Substitutions in an antibody Fv against NHP2-like protein 1

The target is NHP2-like protein 1: MTEADVNPKAYPLADAQLTKTLLDLVQQSCNYKQLRKGANEATKTLNRGISEFIVMAADAEPLEIILHLPLLCEDKNVPYVFVRSKQALGRACGVSRPVIACSVTIKEGSQLKPQIQSVQQSIERLLV

The starting Fv, with heavy (HC) and light (LC) chains each numbered sequentially: VH: QVQLVQSGAEVKKPGSSVKVSCKASGYTGKVLTMEWVRQAPGQGLEWMGIILFVNGITLYNQRFKGRVTITADESTSTAYMELSSLRSEDTAVYYCARGLDKKRPFFELWGQGTLVTVSS VL: DIVMTQTPLSLSVTPGQPASISCRSSQSLVEGNGKTYLHWYLQKPGQSPQLLIYEASNRASGVPDRFSGSGSGTDFTLKISRVEAEDVGVYYCMQNLDIPRTFGQGTKLEIK

Predicted starting complex, target first:
């Protein structure tokens, strides 16, 4: 596998370590009912101001169906990142289908807050 | 500090196109956006569109319906706005604008403006 | 598109007197997290617009404290406590909640 397989428009792309952290956190967020799945649902959370960060899949076909999300995230100052595999993201979301985008949402008093903040900082360093 | 420097004034005939450049000097991040706003003489401000440099993703004001094309060259931190099928009502000063950083995406930085005059 | 309506469109003020400009949006500019997507700009004659107030009530760097902004939801106000000669120009409100960004029509402030 080479880096040439990833569409350069899928920026920023998480490395292997951050991907593992992201997918574990997405799965936990699903369990804590802090996750919205799908590009349309992610868009809604951004417009409502309830998104902590956005995860997208770089192998979405076509990728263009989710590329409005980076712009919306910039507008709303919400961290966003791509992982390589929609299948892996789907499994993290707890579904048996691919997921091309998801949103980890704000929840008052969440036990996940430290991990969310750490991930937000990691993503923001990629976007600087 | 980041400065937005635009290309010079242009005089164009109806039906032609114009391409205005805007260079963001002093920008050090990997993610750069640029927005375009125009102002006809004696008139208000009209937003035209936005580009994200790294992936070339754009959103446009539908009022221009395919006449505006915004592009960017990440290596030179330069955005371009091209307006085609020019009409006399496109006579305006064209500005590029952006925020200072991601937390302040509201237009704190403005280019000096580029006057485009469309006359036969 | 979110429509931004400014009143008045023209304002003539005696130096030292207060001025007030209203901006109304066709939908709420306040997000669920309390952030307000309403900003005020001043365009002095012959110049590019300059940011005056961001997020309804915060003064941009270098803006005198005689300028203040207030409001929430759909109704916003810019106030100048004592108008000075350098305040002449056109004032615009702008929303960046949604695409396209939209501006009010502008309020021209003149010294009487």
């Amino acid at each position: 596998m080479t880096e040439a397989d990833v569409n350069p428009k899928a920026y920023p792309l998480a490395d292997a370590q951050l991907t593992k952290t992201l997918l574990d956190l997405v799965q936990q967020s699903c369990n804590y009912k802090q996750l919205r799945k799908g590009a349309n649902e992610a868009t809604k959370t951004l417009n409502r101001g309830i998104s902590e960060f956005i995860v997208m899949a770089a192998d979405a076909e076509p990728l263009e169906i989710i590329l409005h999300l980076p712009l919306l995230c910039e507008d709303k100052n919400v961290p966003y990142v791509f992982v390589r595999s929609k299948q892996a993201l789907g499994r993290a979301c707890g579904v048996s289908r691919p997921v091309i985008a998801c949103s980890v949402t704000i929840k008052e008093g969440s036990q996940l807050k430290p991990q969310i903040q750490s991930v937000q900082q990691s993503i923001e360093r990629l976007l600087v | 500090q980041v400065q937005l420097v635009q290309s010079g004034a242009e005089v164009k005939k109806p039906g032609s196109s114009v391409k205005v450049s805007c260079k963001a000097s002093g920008y050090t991040g990997k993610v750069l956006t640029m927005e375009w706003v125009r102002q006809a003489p004696g008139q208000g401000l009209e937003w035209m569109g936005i580009i994200l440099f790294v992936n070339g993703i754009t959103l446009y004001n539908q009022r221009f319906k395919g006449r505006v094309t915004i592009t960017a060259d990440e290596s030179t931190s330069t955005a371009y706005m091209e307006l085609s099928s020019l009409r006399s009502e496109d006579t305006a000063v064209y500005y590029c604008a952006r925020g200072l950083d991601k937390k302040r995406p509201f237009f704190e930085l403005w280019g000096q403006g580029t006057l485009v005059t469309v006359s036969s | 598109d979110i429509v931004m309506t400014q009143t008045p469109l023209s304002l003539s003020v005696t130096p030292g007197q207060p001025a007030s400009i209203s901006c109304r949006s066709s939908q709420s500019l306040v997000e669920g997290n309390g952030k307000t997507y309403l900003h005020w700009y001043l365009q002095k004659p012959g110049q590019s617009p300059q940011l005056l107030i961001y997020e309804a009530s915060n003064r941009a760097s270098g803006v005198p404290d005689r300028f203040s902004g207030s409001g929430s939801g759909t109704d916003f106000t810019l106030k100048i406590s004592r108008v000075e000669a350098e305040d002449v120009g056109v004032y615009y409100c702008m929303q960046n909640l949604d695409i396209p960004r939209t501006f009010g029509q502008g309020t021209k402030l003149e010294i009487k």

Every structure and binding outcome here comes from prediction, not measurement.

1. The first candidate is HC L52W, in CDR-H2, where leucine rests against Leu71 on a target helix. Predicted affinity is far lower than for the starting design. No reliable bound structure emerges, so the cause is uncertain, but an indole may be too bulky here. Leucine stays.

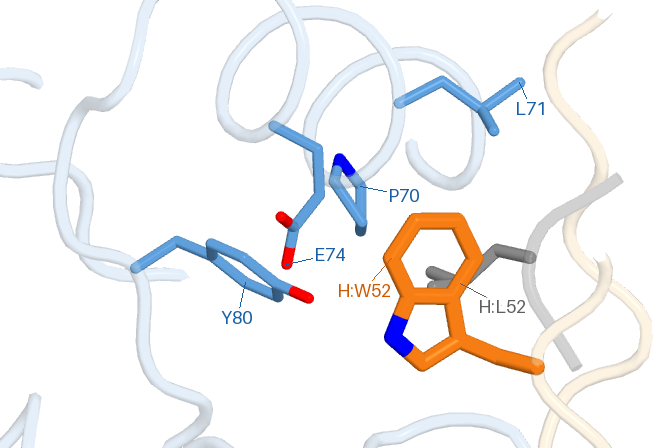
HC L52W near target Pro70, Leu71, Glu74 and Tyr80, with the old side chain gray, the new one orange and target residues blue. These views use one predicted model apiece and draw its polar contacts as dashes; the discussion ignores those that don't recur across predictions.

2. HC N55D changes a CDR-H2 asparagine that lies against Lys9 in a target loop. This pushes predicted binding sharply downward. The complex cannot be modelled with confidence. Aspartate is about the same size, so its charge or missing hydrogen-bond donor may be responsible, despite the nearby lysine.

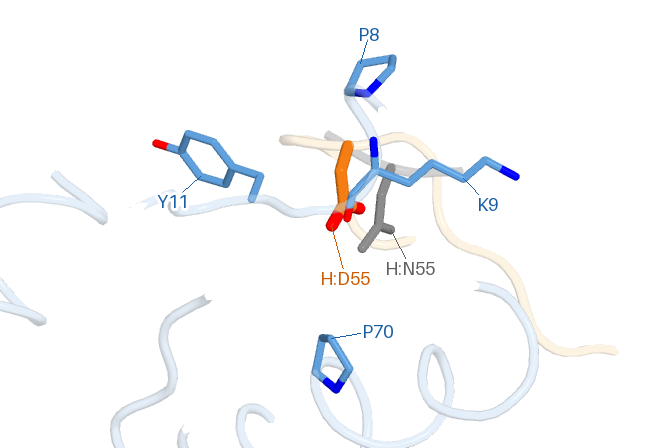
HC N55D with target Pro8, Lys9, Tyr11 and Pro70.

3. HC N55Y replaces the same neighbor of target Lys9 with an aromatic residue. It yields a much looser predicted binder. Again the Fv has no dependable placement, perhaps because the rigid ring does not fit beside the target loop. Asparagine stays.

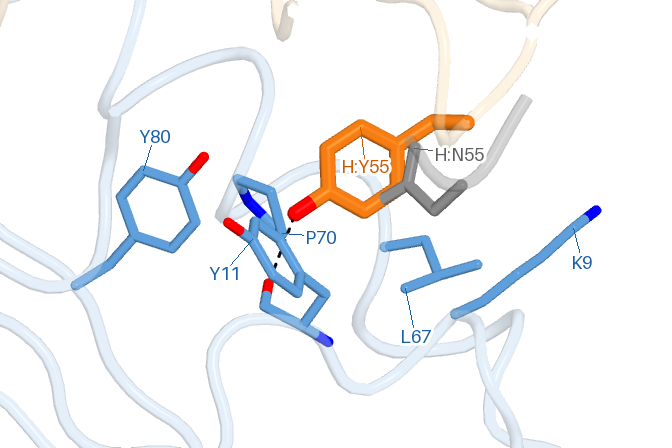
HC N55Y with target Lys9, Tyr11, Leu67, Pro70 and Tyr80.

4. HC K30N alters a CDR-H1 lysine that only grazes target Tyr11 and Val128. Introduced into the starting design, it produces no net change in computed binding and is not kept. Asparagine brushes Val128 alone, while HC Ile57 gains contact with target Pro70. The position seems too peripheral to matter much.

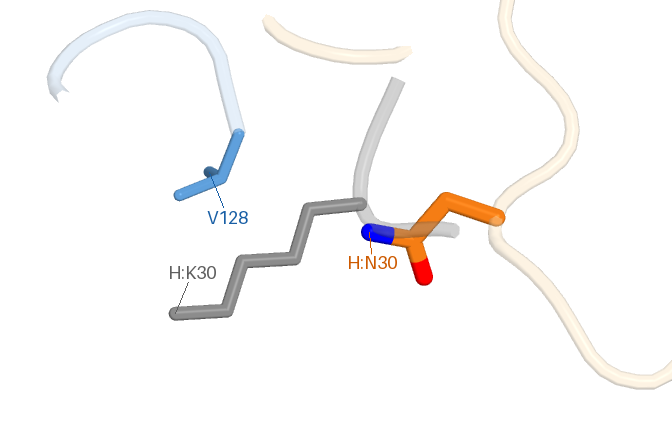
HC K30N beside target Val128, with the old binder laid onto the new pose.

5. LC G32D adds a side chain in CDR-L1, where glycine makes a backbone-to-backbone hydrogen bond with target Arg48. Predicted affinity is higher, making this the best design so far. Aspartate keeps that bond, nestles against target Arg48 and Ile50, and forms a salt bridge with the arginine. HC Ile57 also meets target Pro70, and LC Ile99 meets target Leu71 and Leu72. Charge pairing and fuller packing probably both help.

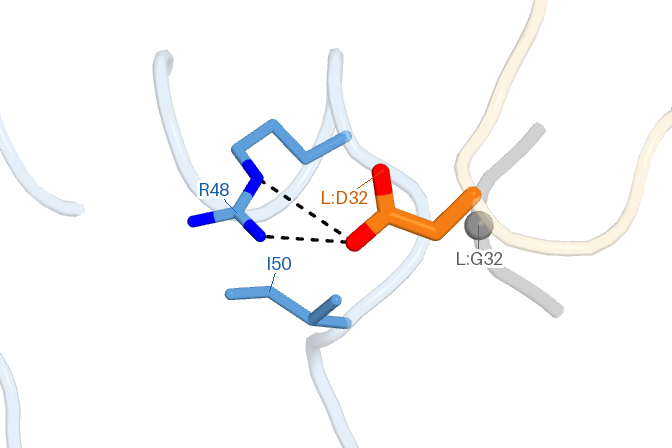
LC G32D with target Arg48 and Ile50.

6. HC V54R replaces a CDR-H2 valine that leans on target Tyr11. Modelled binding moves upward, and the substitution is carried forward. Arginine still touches Tyr11, and adds a salt bridge to target Glu74 and a hydrogen bond to the backbone of target Leu127. Its long stem likely preserves the packing while its charged tip reaches partners unavailable to valine.

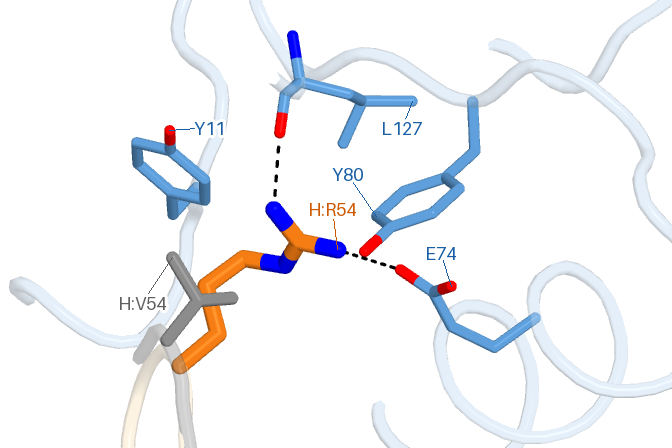
HC V54R with target Tyr11, Glu74, Tyr80 and Leu127.

7. LC R101K exchanges the CDR-L3 arginine that forms a salt bridge with target Asp75. The result is a far looser predicted binder than the best design so far. Lysine keeps the bridge, but HC Ile57, LC Asp98 and LC Ile99 lose touch with target Lys9, Asn47 and Leu71, respectively. Arginine's reach and flat guanidinium group may set a geometry that charge alone cannot, and it is retained.

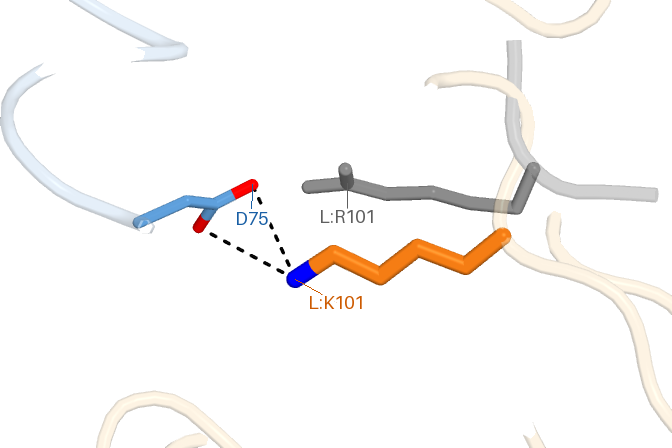
LC R101K with target Asp75.

8. LC D98Y replaces a CDR-L3 aspartate that hydrogen-bonds to target Asn47. It produces a large loss in predicted binding and is dropped. Tyrosine lies against Asn47 without the bond. LC Glu31 gains a salt bridge to target Lys76, but LC Asp32 leaves target Ile50 and LC Ile99 leaves target Leu71, suggesting that the large ring disturbs the surrounding fit.

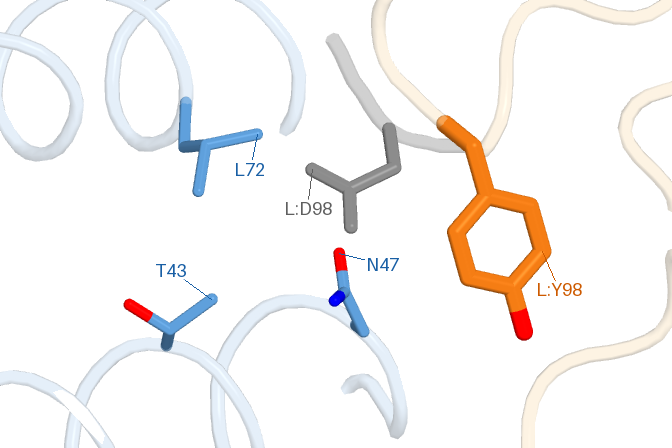
LC D98Y with target Thr43, Asn47 and Leu72.

9. HC L59D puts an acid in CDR-H2, where leucine covers target His68 and Leu71. Computed affinity is far lower, so leucine stays. No trustworthy complex is obtained, but stripping water from a carboxylate to press it against a hydrophobic surface would probably be costly.

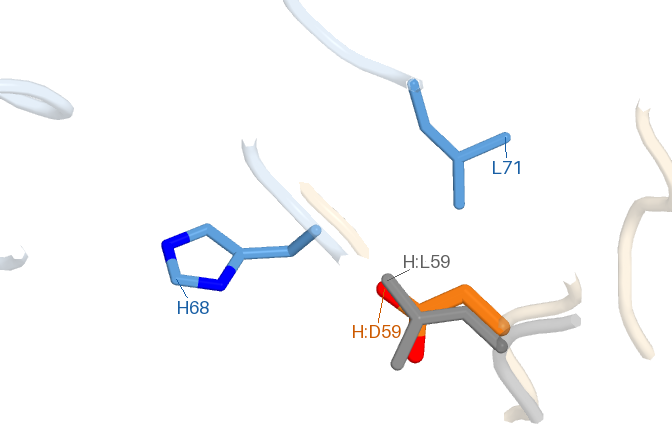
HC L59D laid onto the earlier design's pose, with target His68 and Leu71.

10. This candidate combines HC L59I, at the leucine touching target His68 and Leu71, with LC D98I, at the aspartate bonded to target Asn47. Together they drive predicted binding steeply downward, and neither is kept. HC Ile59 holds both contacts, whereas LC Ile98 finds no stable partner. LC Asp32, Leu97 and Ile99 lose packing with target Ile50, Asn47 and Leu71, respectively. Branching near the backbone may fit poorly at either site, but the effects cannot be separated.

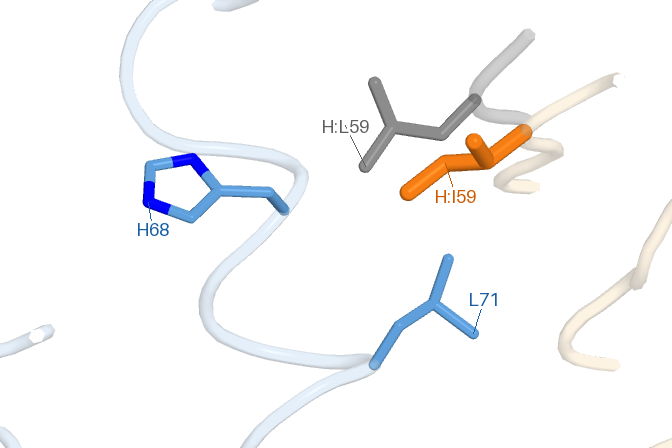
HC L59I with target His68 and Leu71.

11. HC K102N comes paired with LC D32W. In the best design so far, the CDR-H3 lysine only skims target Glu74 and Asn77, while the aspartate touches target Arg48 and Ile50 and shares a backbone bond with Arg48. The pair yields a looser predicted binder and is set aside. HC Asn102 makes no lasting contact. LC Trp32 keeps the backbone bond, adds a hydrogen bond to the backbone of target Gly49, and lies over Gly49 and Ile50. Losing complementary charge at either position could outweigh these contacts.

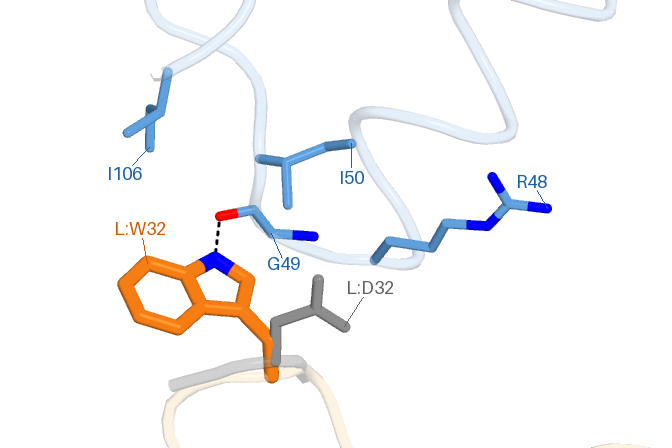
LC D32W with target Arg48, Gly49, Ile50 and Ile106.

12. LC E31D and LC N33R both alter CDR-L1, where the glutamate rests on target Arg48 and Gly49 and the asparagine has no consistent partner. They produce a gain in predicted binding, and both are carried forward. LC Asp31 keeps the same neighbors, and LC Arg33 now reaches Gly49. The added reach may help, as may the shorter acid, but neither can be credited alone.

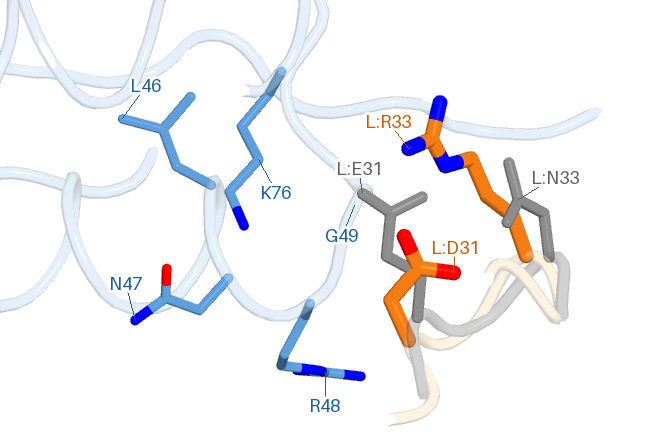
LC E31D and LC N33R with target Leu46, Asn47, Arg48, Gly49 and Lys76.

13. LC I99T changes the CDR-L3 isoleucine seated on target Leu71 and Leu72. Expected affinity is lower, and isoleucine stays. Threonine holds neither leucine, and HC Glu35 ends up near the like-charged target Asp75. LC Arg33 gains contact with target Ile50 and Ile106, but other packing lapses, including that of HC Leu59 with target His68. A smaller, polar side chain seems ill suited to this hydrophobic patch.

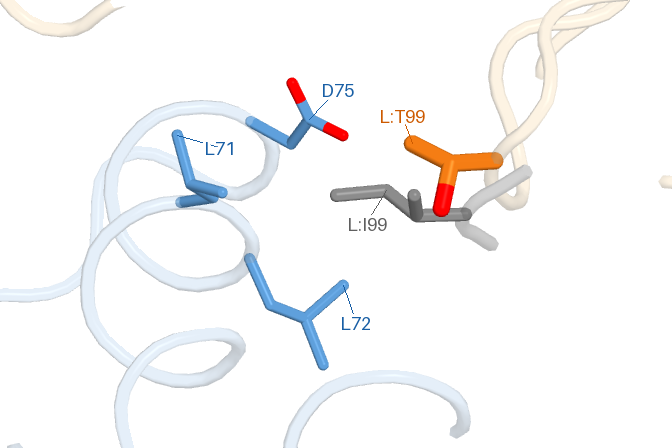
LC I99T with target Leu71, Leu72 and Asp75.

14. LC D31E lengthens the acid beside target Arg48 and Gly49, while LC D98G removes the side chain bonded to target Asn47. Computed binding moves downward, and neither is kept. LC Glu31 touches the same residues, but LC Gly98 has no firm contact. LC Arg33, Leu97 and Ile99 disengage from target Gly49, Asn47 and Leu72, respectively. Glycine may loosen CDR-L3, or glutamate may shift CDR-L1.

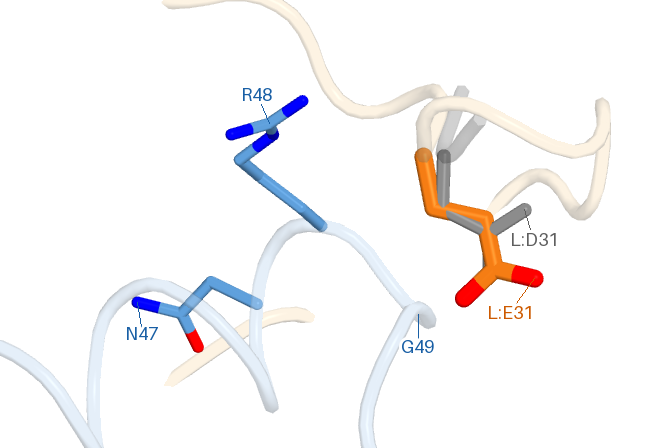
LC D31E with target Asn47, Arg48 and Gly49.

15. LC D31N neutralizes that same neighbor of target Arg48 and Gly49, and LC N96H changes a CDR-L3 asparagine in glancing contact with target Asp75 and Lys76. The predicted binder is about equivalent to the best design so far, which stands. Both new residues keep the old contacts, suggesting that LC position 31 does not need a negative charge, unless the two effects cancel.

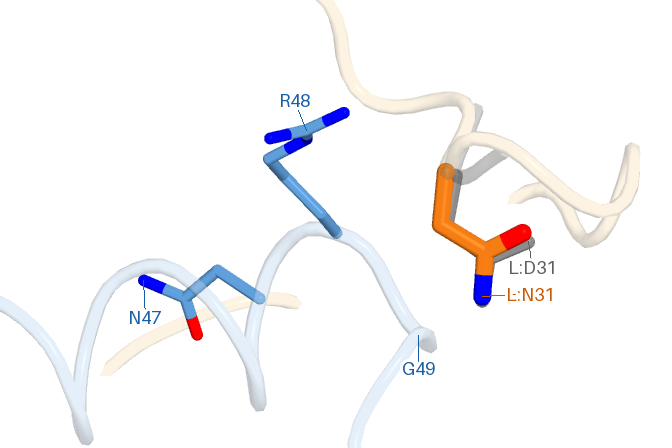
LC D31N with target Asn47, Arg48 and Gly49.

16. HC N55Q is combined with LC I99L. The asparagine now hydrogen-bonds to the backbone of target Lys9 and touches target Tyr11, while the isoleucine spans target Leu71 and Leu72. The pair produces no net change in predicted binding and is not adopted. HC Gln55 lies against Tyr11 and hydrogen-bonds to its backbone and to target Tyr80. LC Leu99 retains only Leu71. Preserving a neutral amide and an aliphatic side chain probably explains the tolerance, though a gain could mask a loss.

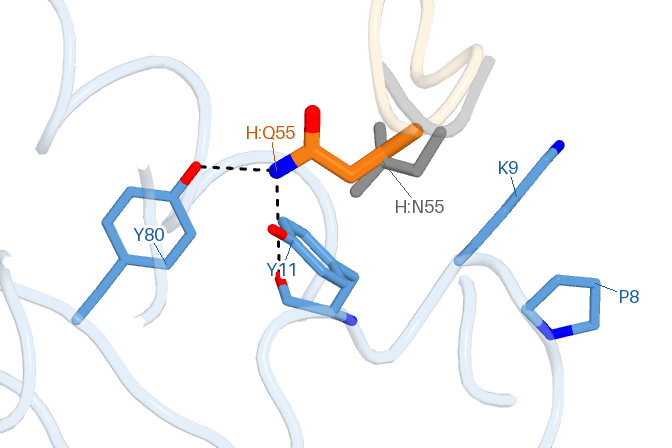
HC N55Q with target Pro8, Lys9, Tyr11 and Tyr80.

17. LC D98L replaces the aspartate bonded to target Asn47. Predicted affinity is similar, and aspartate stays. Leucine packs against Asn47 instead. Among other shifts, HC Leu52 regains target Leu71 and LC Tyr37 loses target Lys76. The hydrogen bond therefore looks dispensable, and leucine's shape may be easier to accommodate than tyrosine's.

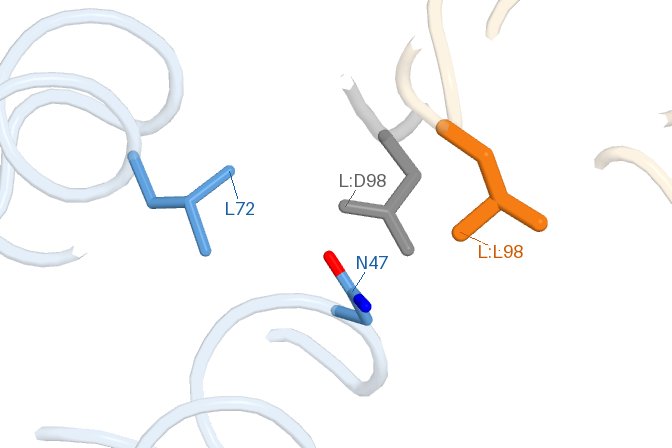
LC D98L with target Asn47 and Leu72.

The best design overall is candidate 12, which carries HC V54R with LC E31D, G32D and N33R and is predicted to bind far better than the start: VH: QVQLVQSGAEVKKPGSSVKVSCKASGYTGKVLTMEWVRQAPGQGLEWMGIILFRNGITLYNQRFKGRVTITADESTSTAYMELSSLRSEDTAVYYCARGLDKKRPFFELWGQGTLVTVSS VL: DIVMTQTPLSLSVTPGQPASISCRSSQSLVDDRGKTYLHWYLQKPGQSPQLLIYEASNRASGVPDRFSGSGSGTDFTLKISRVEAEDVGVYYCMQNLDIPRTFGQGTKLEIK

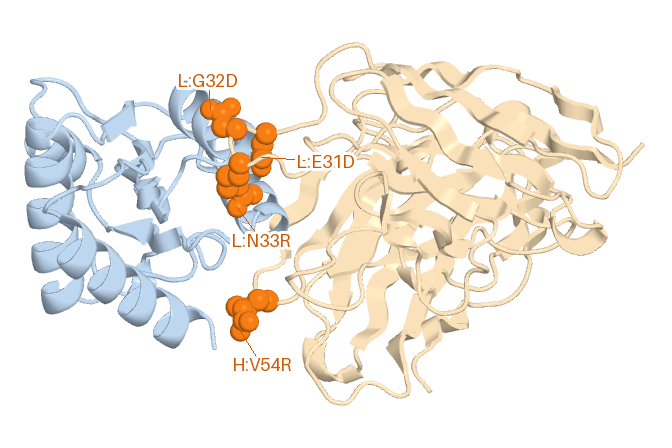
The final complex, with the target pale blue, the binder pale orange and side chains that differ from the start as orange spheres.

For this target, the predictions favor aliphatic side chains over the helical patch of Leu67, His68, Pro70, Leu71 and Leu72, supplied by HC Ile50, Ile57 and Leu59 and by LC Ile99. Around that patch they favor complementary charges: LC Asp32 beside target Arg48, and arginine rather than lysine at LC 101 against target Asp75. HC 54 suits an arginine reaching target Tyr11 and Leu127, although its bridge to Glu74 is absent from the final model. HC 55 suits a neutral amide by the target loop holding Lys9 and Tyr11. Near target Gly49, LC Asp31 and Arg33 are favored as a pair.

The predictions disfavor large aromatic rings at HC 52, HC 55 and LC 98, acids at HC 55 and HC 59, and a small polar residue at LC 99. LC 98 accepts aspartate or leucine, but every candidate that pulls LC 99 away from target Leu71 has weaker predicted binding, so that contact appears worth preserving.